Scientist: The surface our nanobody covers is an edge of the inhibitor I9 domain of subtilisin-like protease 10 from Arthroderma otae, where a strand runs beside a helix. Both chains are numbered sequentially.

Target: SYIVVLKNDISSDDFKSHVAWATGVHNANVAKRDVPLAGMQRTFEMDIFKGYSGAFDRATLDDLLKNEQVDYIEPDRM

Starting binder: QVQLVESGGGLVQAGGSLRLSCAVSGRIPSRSTLGWFRQAPGKEREFVATISTIDGSTLYADSVKGRFTISRDTAKNMVFLQMNSLKIEDTALYYCAVLLLYDPDLLRNADAYDYWGQGTQVTVSS

Predicted complex (target, then binder):
Amino acid sequence: SYIVVLKNDISSDDFKSHVAWATGVHNANVAKRDVPLAGMQRTFEMDIFKGYSGAFDRATLDDLLKNEQVDYIEPDRM
Amino acid sequence: QVQLVESGGGLVQAGGSLRLSCAVSGRIPSRSTLGWFRQAPGKEREFVATISTIDGSTLYADSVKGRFTISRDTAKNMVFLQMNSLKIEDTALYYCAVLLLYDPDLLRNADAYDYWGQGTQVTVSS
């Protein structure tokens, strides 16, 4: 799993639009490969932190990283 | 779109020094990694060095430790590779590359890097 961290200055409306877009990117990518990854799992919208976690394939991670609203992506290591 | 342009390659005698430069243009995520790789004819692309955009921490291939230094000029968006005590086996096409995904397990893996320059040739003669 990965944590996607968005730029902190993103508005609540833009955050919600980004999450919907990211869900769509995941669904399109896994549909092409028939890979059983769950995608979006949790969202975090706090004053000092906006982001989400999920099980994304590398094609989806690459697409998310190209979006200027994304600050960085890191592994969700336990 | 990120673009990478290497320069500074050339012909140098064994034991000599050379400094490679890489101009980086475009937006990269705040926790990206910048790296140098090299490829000799008939061989696979080989990891040389990386530098973190977060804290400037570096990683080197064992074959170049103590001889090569990677550095970055953040204001100019430049990455450098200072190569000292050059050996004939350092002869290769040297590539600058960007890993957008922050994952320490991928730093040495050329297949994980997202953007690549065209390369600059380094030839070390005896």

Colleague: The binder's CDR1 meets target Asp71 and Tyr72 on the strand, while CDR3 pairs with the Ile73 backbone and reaches Arg58 and Leu65 on the helix. Every structure and binding effect here is computed, so however believable, none is a measurement.

Scientist: True or false: p.Arg27Met + p.Ala112Thr weakens predicted binding.

Colleague: True, and no reliable pose emerges. Binder Arg27 hydrogen-bonds to the backbone of target Leu65 and Val70, which methionine's side chain cannot do. Binder Ala112 makes a backbone hydrogen bond to target Arg58, where threonine adds bulk. Either replacement could be responsible.

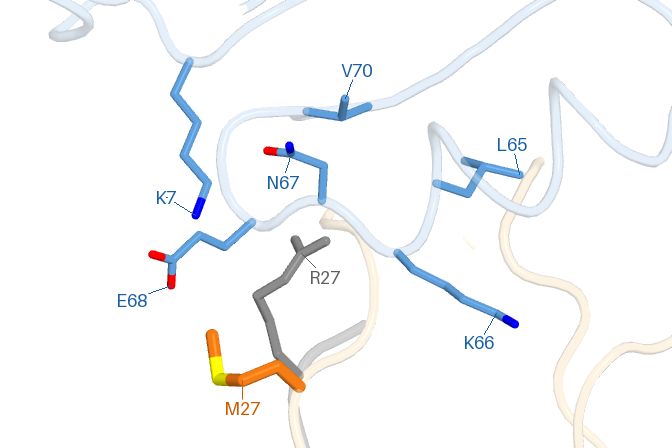
Replacement p.Arg27Met is overlaid on the earlier pose near target Lys7, Leu65 and Val70, with the old side chain gray, the new one orange and target residues blue. The close-ups each come from a single predicted structure, whose polar contacts are dashed; the text follows the consensus of the predictions, so the two can differ.

Scientist: Does p.Ser30Glu + p.Leu99Tyr impair binding?

Colleague: Yes, predicted binding is impaired, and the pose is uncertain. Binder Ser30 hydrogen-bonds to target Asp71, so glutamate may set acid against acid. Binder Leu99 only grazes target Arg58, and tyrosine's share is unclear.

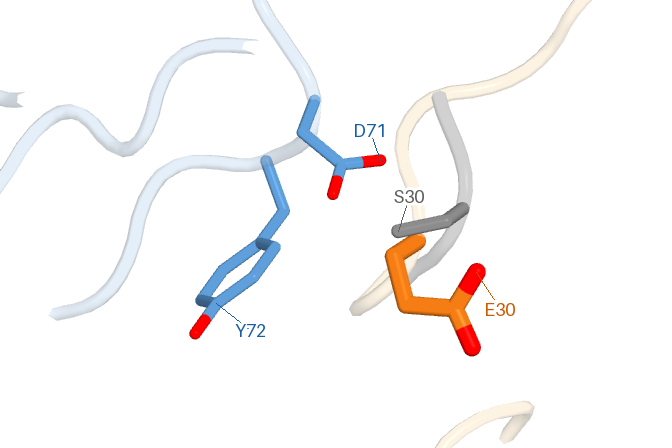
Replacement p.Ser30Glu is shown with target Asp71 and Tyr72.

Scientist: Is p.Ser30Tyr + p.Tyr115Thr an upgrade over the running best?

Colleague: No, it's a predicted downgrade, with no dependable pose. Binder Tyr115 has no lasting target contact, so suspicion falls on position 30, where a ring may crowd target Asp71.

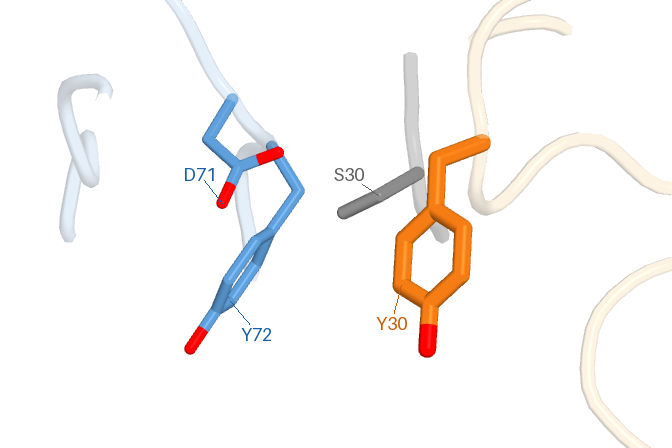
Replacement p.Ser30Tyr is shown with target Asp71 and Tyr72.

Scientist: Predict the consequence of p.Ser30Thr + p.Tyr102Leu for target engagement.

Colleague: Probably stronger engagement, making this the running best. Binder Leu102 keeps tyrosine's backbone bond to target Ile73 and adds packing against Tyr72 and Glu74. Binder Thr30 merely brushes target Asp71, Arg27 loses its bond to target Val70, and Arg31 its salt bridge to target Glu74. Leucine's fit may outweigh those losses, though it isn't tested alone.

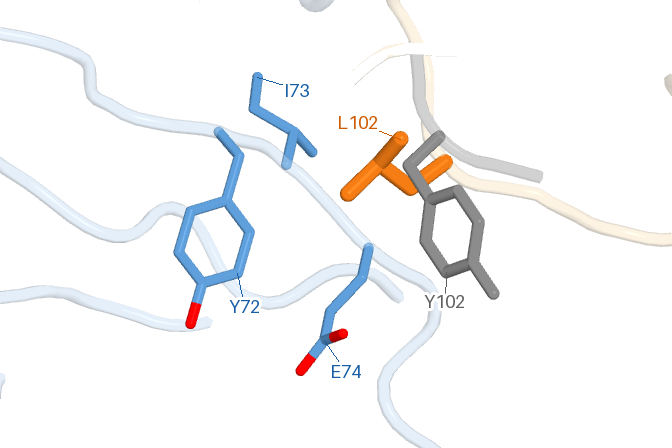
Replacement p.Tyr102Leu is shown with target Tyr72, Ile73 and Glu74.

Scientist: Which way does affinity move with p.Arg31Tyr + p.Asp114Val?

Colleague: Sharply downward in the prediction, with no settled pose. Binder Arg31 lies against target Tyr72 and hydrogen-bonds to it, a dual role tyrosine may not reproduce. Valine also removes binder Asp114's salt bridge to target Arg58.

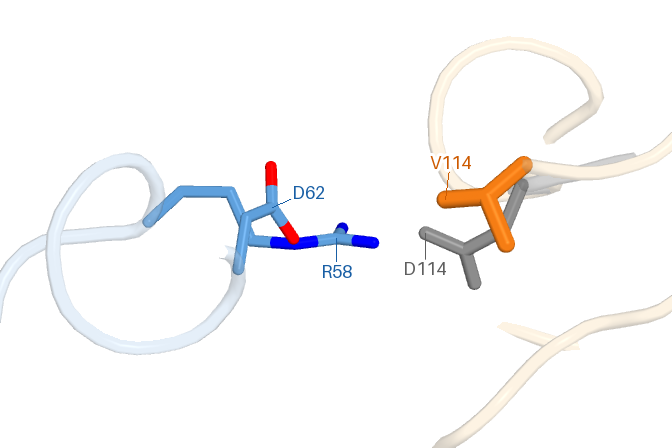
Replacement p.Asp114Val is overlaid on the earlier pose near target Arg58 and Asp62.

Scientist: Assess whether p.Arg31Ile + p.Ala112Glu damages binding.

Colleague: It does; predicted binding suffers badly, and the pose is unresolved. Isoleucine lacks arginine's reach and hydrogen-bond donors for target Tyr72. Glutamate at binder 112 could in principle pair with target Arg58, but brings no evident rescue.

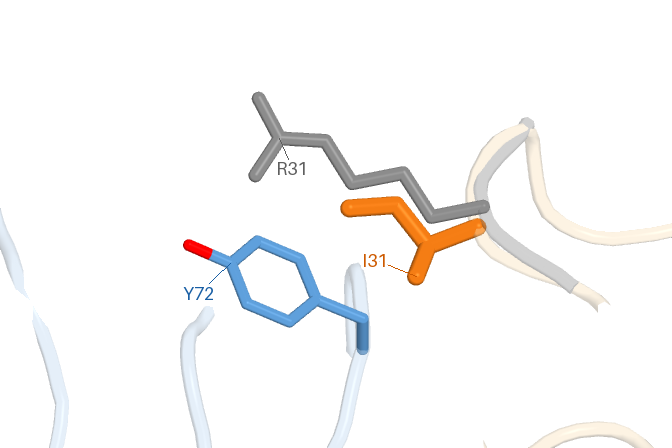
Replacement p.Arg31Ile is shown with target Tyr72.

Scientist: True or false: p.Leu101His + p.Asp114Ser makes a weaker binder.

Colleague: True, far weaker as modelled, with no trustworthy pose. Binder Leu101 nestles among target Tyr2, Arg58, Leu65 and Ile73, a largely hydrophobic patch that probably suits polar histidine poorly. Serine also gives up the salt bridge from binder 114.

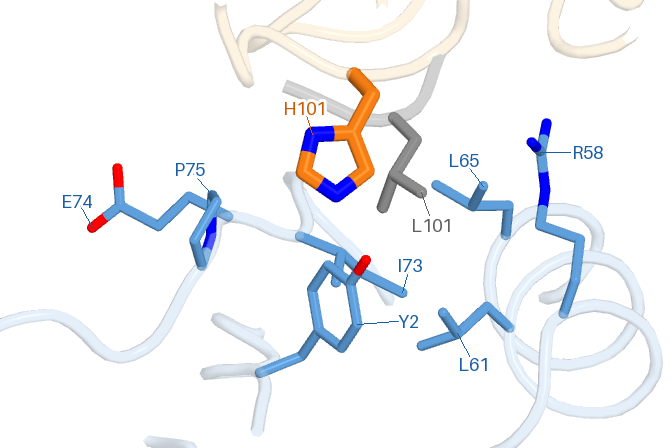
Replacement p.Leu101His is overlaid on the earlier pose among target Tyr2, Arg58, Leu65 and Ile73.

Scientist: Does p.Arg31Tyr + p.Asp114Gly impair binding?

Colleague: Yes, severely in the prediction, and the binder finds no clear placement. Arginine's grip on target Tyr72 and aspartate's on Arg58 again go together, so their contributions remain entangled.

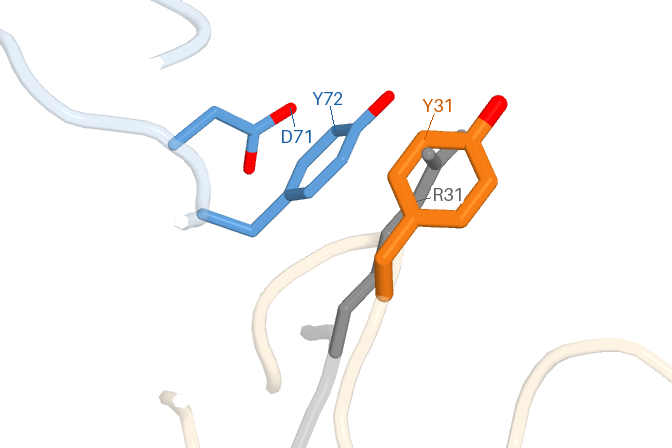
Replacement p.Arg31Tyr is shown with target Asp71 and Tyr72.

Scientist: Is p.Pro29Asp + p.Leu100Ile an upgrade?

Colleague: No, it's a large predicted downgrade, without a firm pose. Binder Pro29 skims target Asp71, so aspartate may add repulsion while loosening CDR1. Binder Leu100 rests on target Leu65, and isoleucine's earlier branch may spoil that fit.

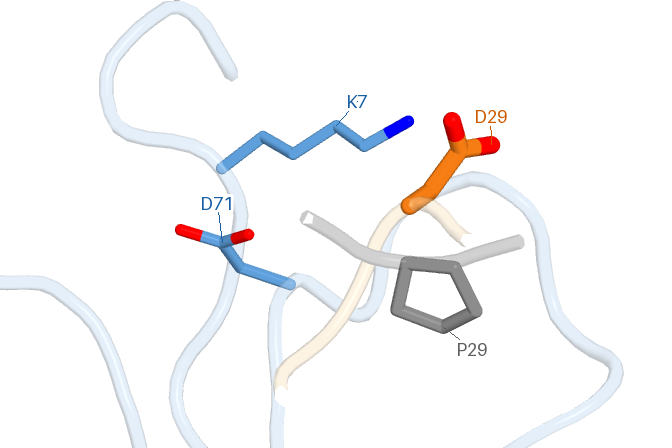
Replacement p.Pro29Asp is shown with target Lys7 and Asp71.

Scientist: What do you expect of p.Asp103Gln + p.Ala112Ile for engagement?

Colleague: Probably much weaker engagement, and the pose is doubtful. Binder Asp103 hydrogen-bonds to target Tyr2 and packs against it and Pro75. Longer, neutral glutamine may fit less well, and isoleucine may crowd target Arg58.

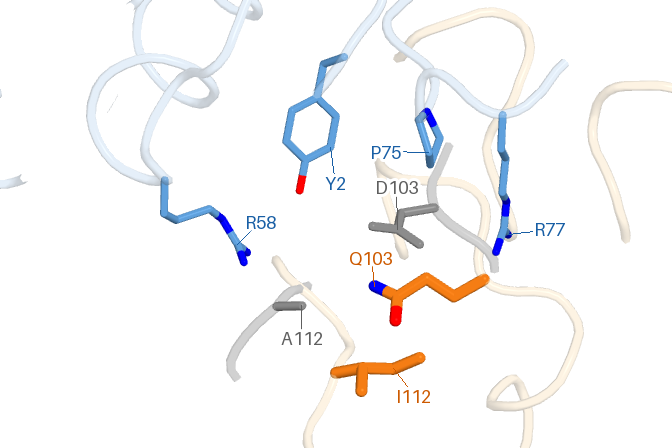
Replacements p.Asp103Gln + p.Ala112Ile are shown with target Tyr2, Arg58, Pro75 and Arg77.

Scientist: Which direction does affinity take with p.Leu101Lys + p.Asp105Glu?

Colleague: Steeply downward, as computed, with no convincing pose. Binder Asp105 has no stable target contact in the running best. Lysine is the likelier cause, bringing positive charge into leucine's hydrophobic patch beside target Arg58.

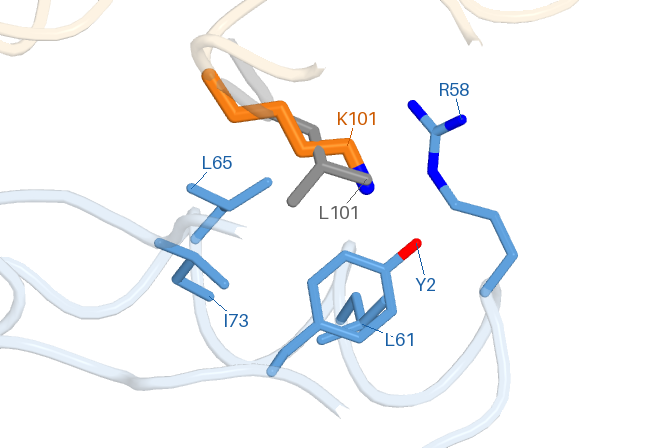
Replacement p.Leu101Lys is overlaid on the earlier pose among target Tyr2, Arg58, Leu61, Leu65 and Ile73.

Scientist: Assess whether p.Leu100Val + p.Leu106Lys damages binding.

Colleague: It does, heavily in the prediction, leaving the pose undefined. Valine may be too short to reach target Leu65 and, like isoleucine, branches near the backbone. Binder Leu106 lightly touches target Arg58, which could repel lysine.

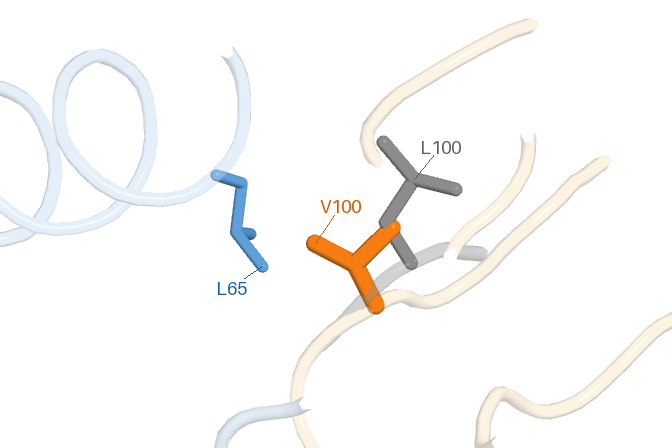
Replacement p.Leu100Val is shown with target Leu65.

Scientist: True or false: p.Arg31Gly + p.Leu102Asn weakens binding.

Colleague: True, predicted binding falls, and no pose is secure. Glycine has no side chain to offer target Tyr72, and asparagine puts a polar group where binder Leu102 packs against the same ring.

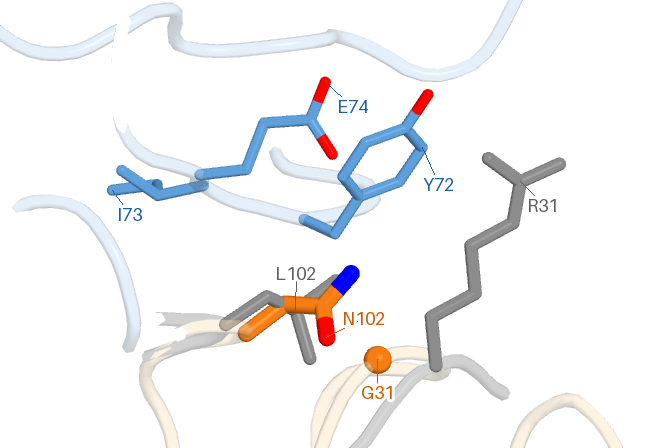
Replacements p.Arg31Gly + p.Leu102Asn are shown with target Tyr72, Ile73 and Glu74.

Scientist: Does p.Thr30Ser + p.Asp114Asn impair binding?

Colleague: No, predicted binding improves greatly, and this becomes the running best. Restored binder Ser30 hydrogen-bonds to target Asp71 again. Binder Asn114 just touches target Leu65, giving up both the Arg58 salt bridge and a like-charge approach to Asp62. Binder Leu101 and Ala112 also loosen from target Arg58, and Leu102 from target Glu74. In exchange, binder Arg27 packs against target Lys7 and forms a salt bridge with Asp9, while framework Gln1 meets target Glu68.

Neither replacement is isolated, but the Arg58 bridge seems dispensable. The earlier losses with valine, serine and glycine at 114 may therefore stem from their partner replacements.

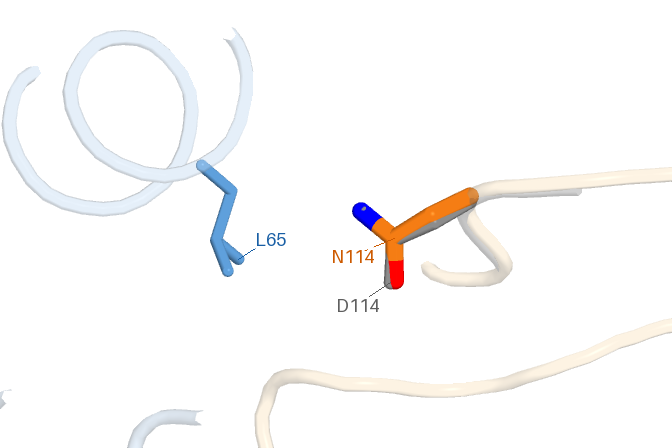
Replacement p.Asp114Asn is shown near target Leu65, with the old binder overlaid on the new pose.

Scientist: Is p.Gly56Asp + p.Ala112Gly an upgrade over the running best?

Colleague: No, it's a major predicted downgrade. Binder position 56, in CDR2, makes no consistent target contact either way. Gly112 regains the backbone bond to target Arg58, Leu102 packs against target Glu74, and Asn114 bonds to target Asp62. However, the new Gln1 and Arg27 contacts vanish, suggesting they matter more than those gained.

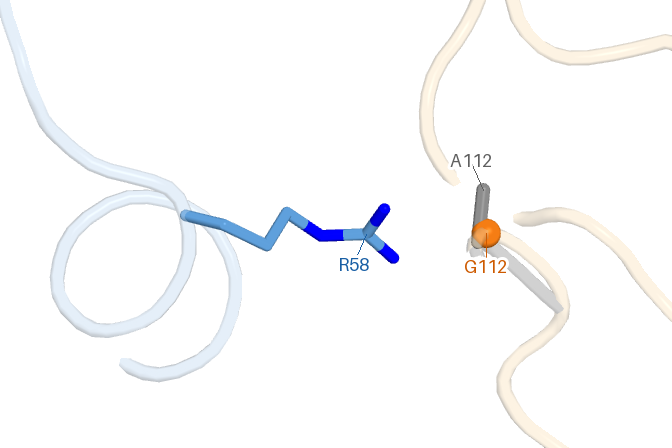
Replacement p.Ala112Gly is shown near target Arg58, with the old binder overlaid on the new pose.

Scientist: Predict the consequence of p.Leu102Asp + p.Asp111Glu.

Colleague: Probably far weaker engagement, with no credible pose. Aspartate trades leucine's packing on target Tyr72 for a negative charge near Glu74. Binder Asp111 only brushes target Arg58, so lengthening it seems the lesser change.

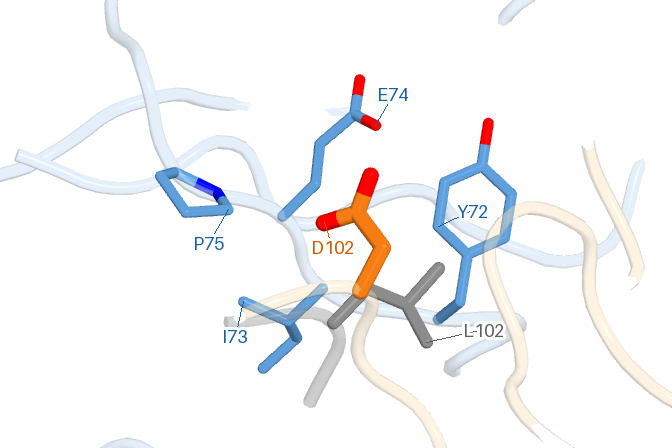
Replacement p.Leu102Asp is overlaid on the earlier pose beside target Tyr72, Ile73 and Glu74.

Scientist: Where does affinity go with p.Gly56Asp + p.Leu102Asp?

Colleague: Far downward in the prediction, again without a reliable pose. Aspartate at binder 102 probably mismatches target Tyr72 and Glu74 as before. Still, Asp56 also appears in another losing variant, so it can't be presumed harmless.

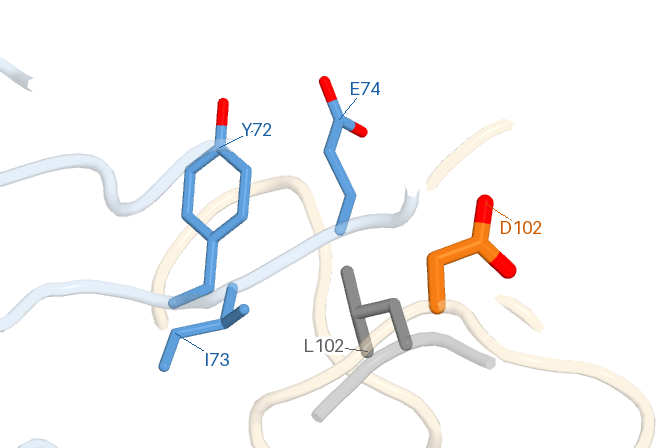
Replacement p.Leu102Asp is overlaid on the earlier pose along target Tyr72, Ile73 and Glu74.

Scientist: Which design is best overall?

Colleague: The one carrying p.Tyr102Leu + p.Asp114Asn, with Ser30 restored. It is predicted to bind far better than the start, though its modelled interface is only moderately certain.

Its sequence is: QVQLVESGGGLVQAGGSLRLSCAVSGRIPSRSTLGWFRQAPGKEREFVATISTIDGSTLYADSVKGRFTISRDTAKNMVFLQMNSLKIEDTALYYCAVLLLLDPDLLRNADAYNYWGQGTQVTVSS

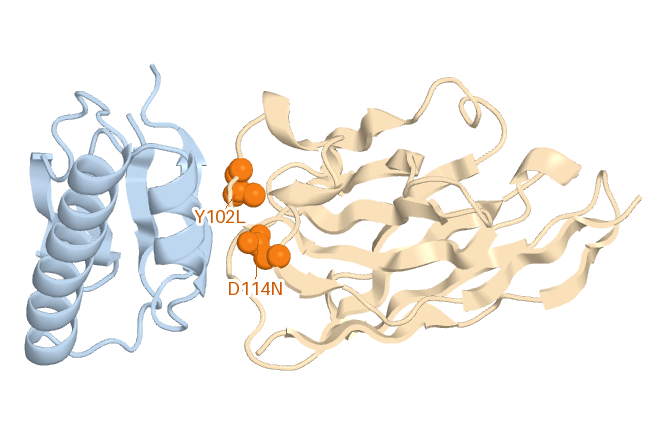
The whole final complex has the target in pale blue, the binder in pale orange and the side chains that differ from the start as orange spheres.

Scientist: So what does this target want from a binder?

Colleague: The predictions favor a run of CDR3 leucines: 100 on target Leu65, 101 among target Tyr2, Leu61 and Ile73, and 102 on target Tyr72, with backbone bonds to Ile73. Beside them, binder Asp103 bonds to target Tyr2. In CDR1 they favor a small hydroxyl at 30 for target Asp71, arginine at 31 for target Tyr72 and Glu74, and arginine at 27 for target Asp9. Binder 114 does well as neutral asparagine, and 112 as alanine.

They disfavor polar or charged side chains at binder 101 and 102, early branching at 100, acids near target Asp71, bulk at 30, and losing either CDR1 arginine. Since the replacements come in pairs, each preference remains an inference.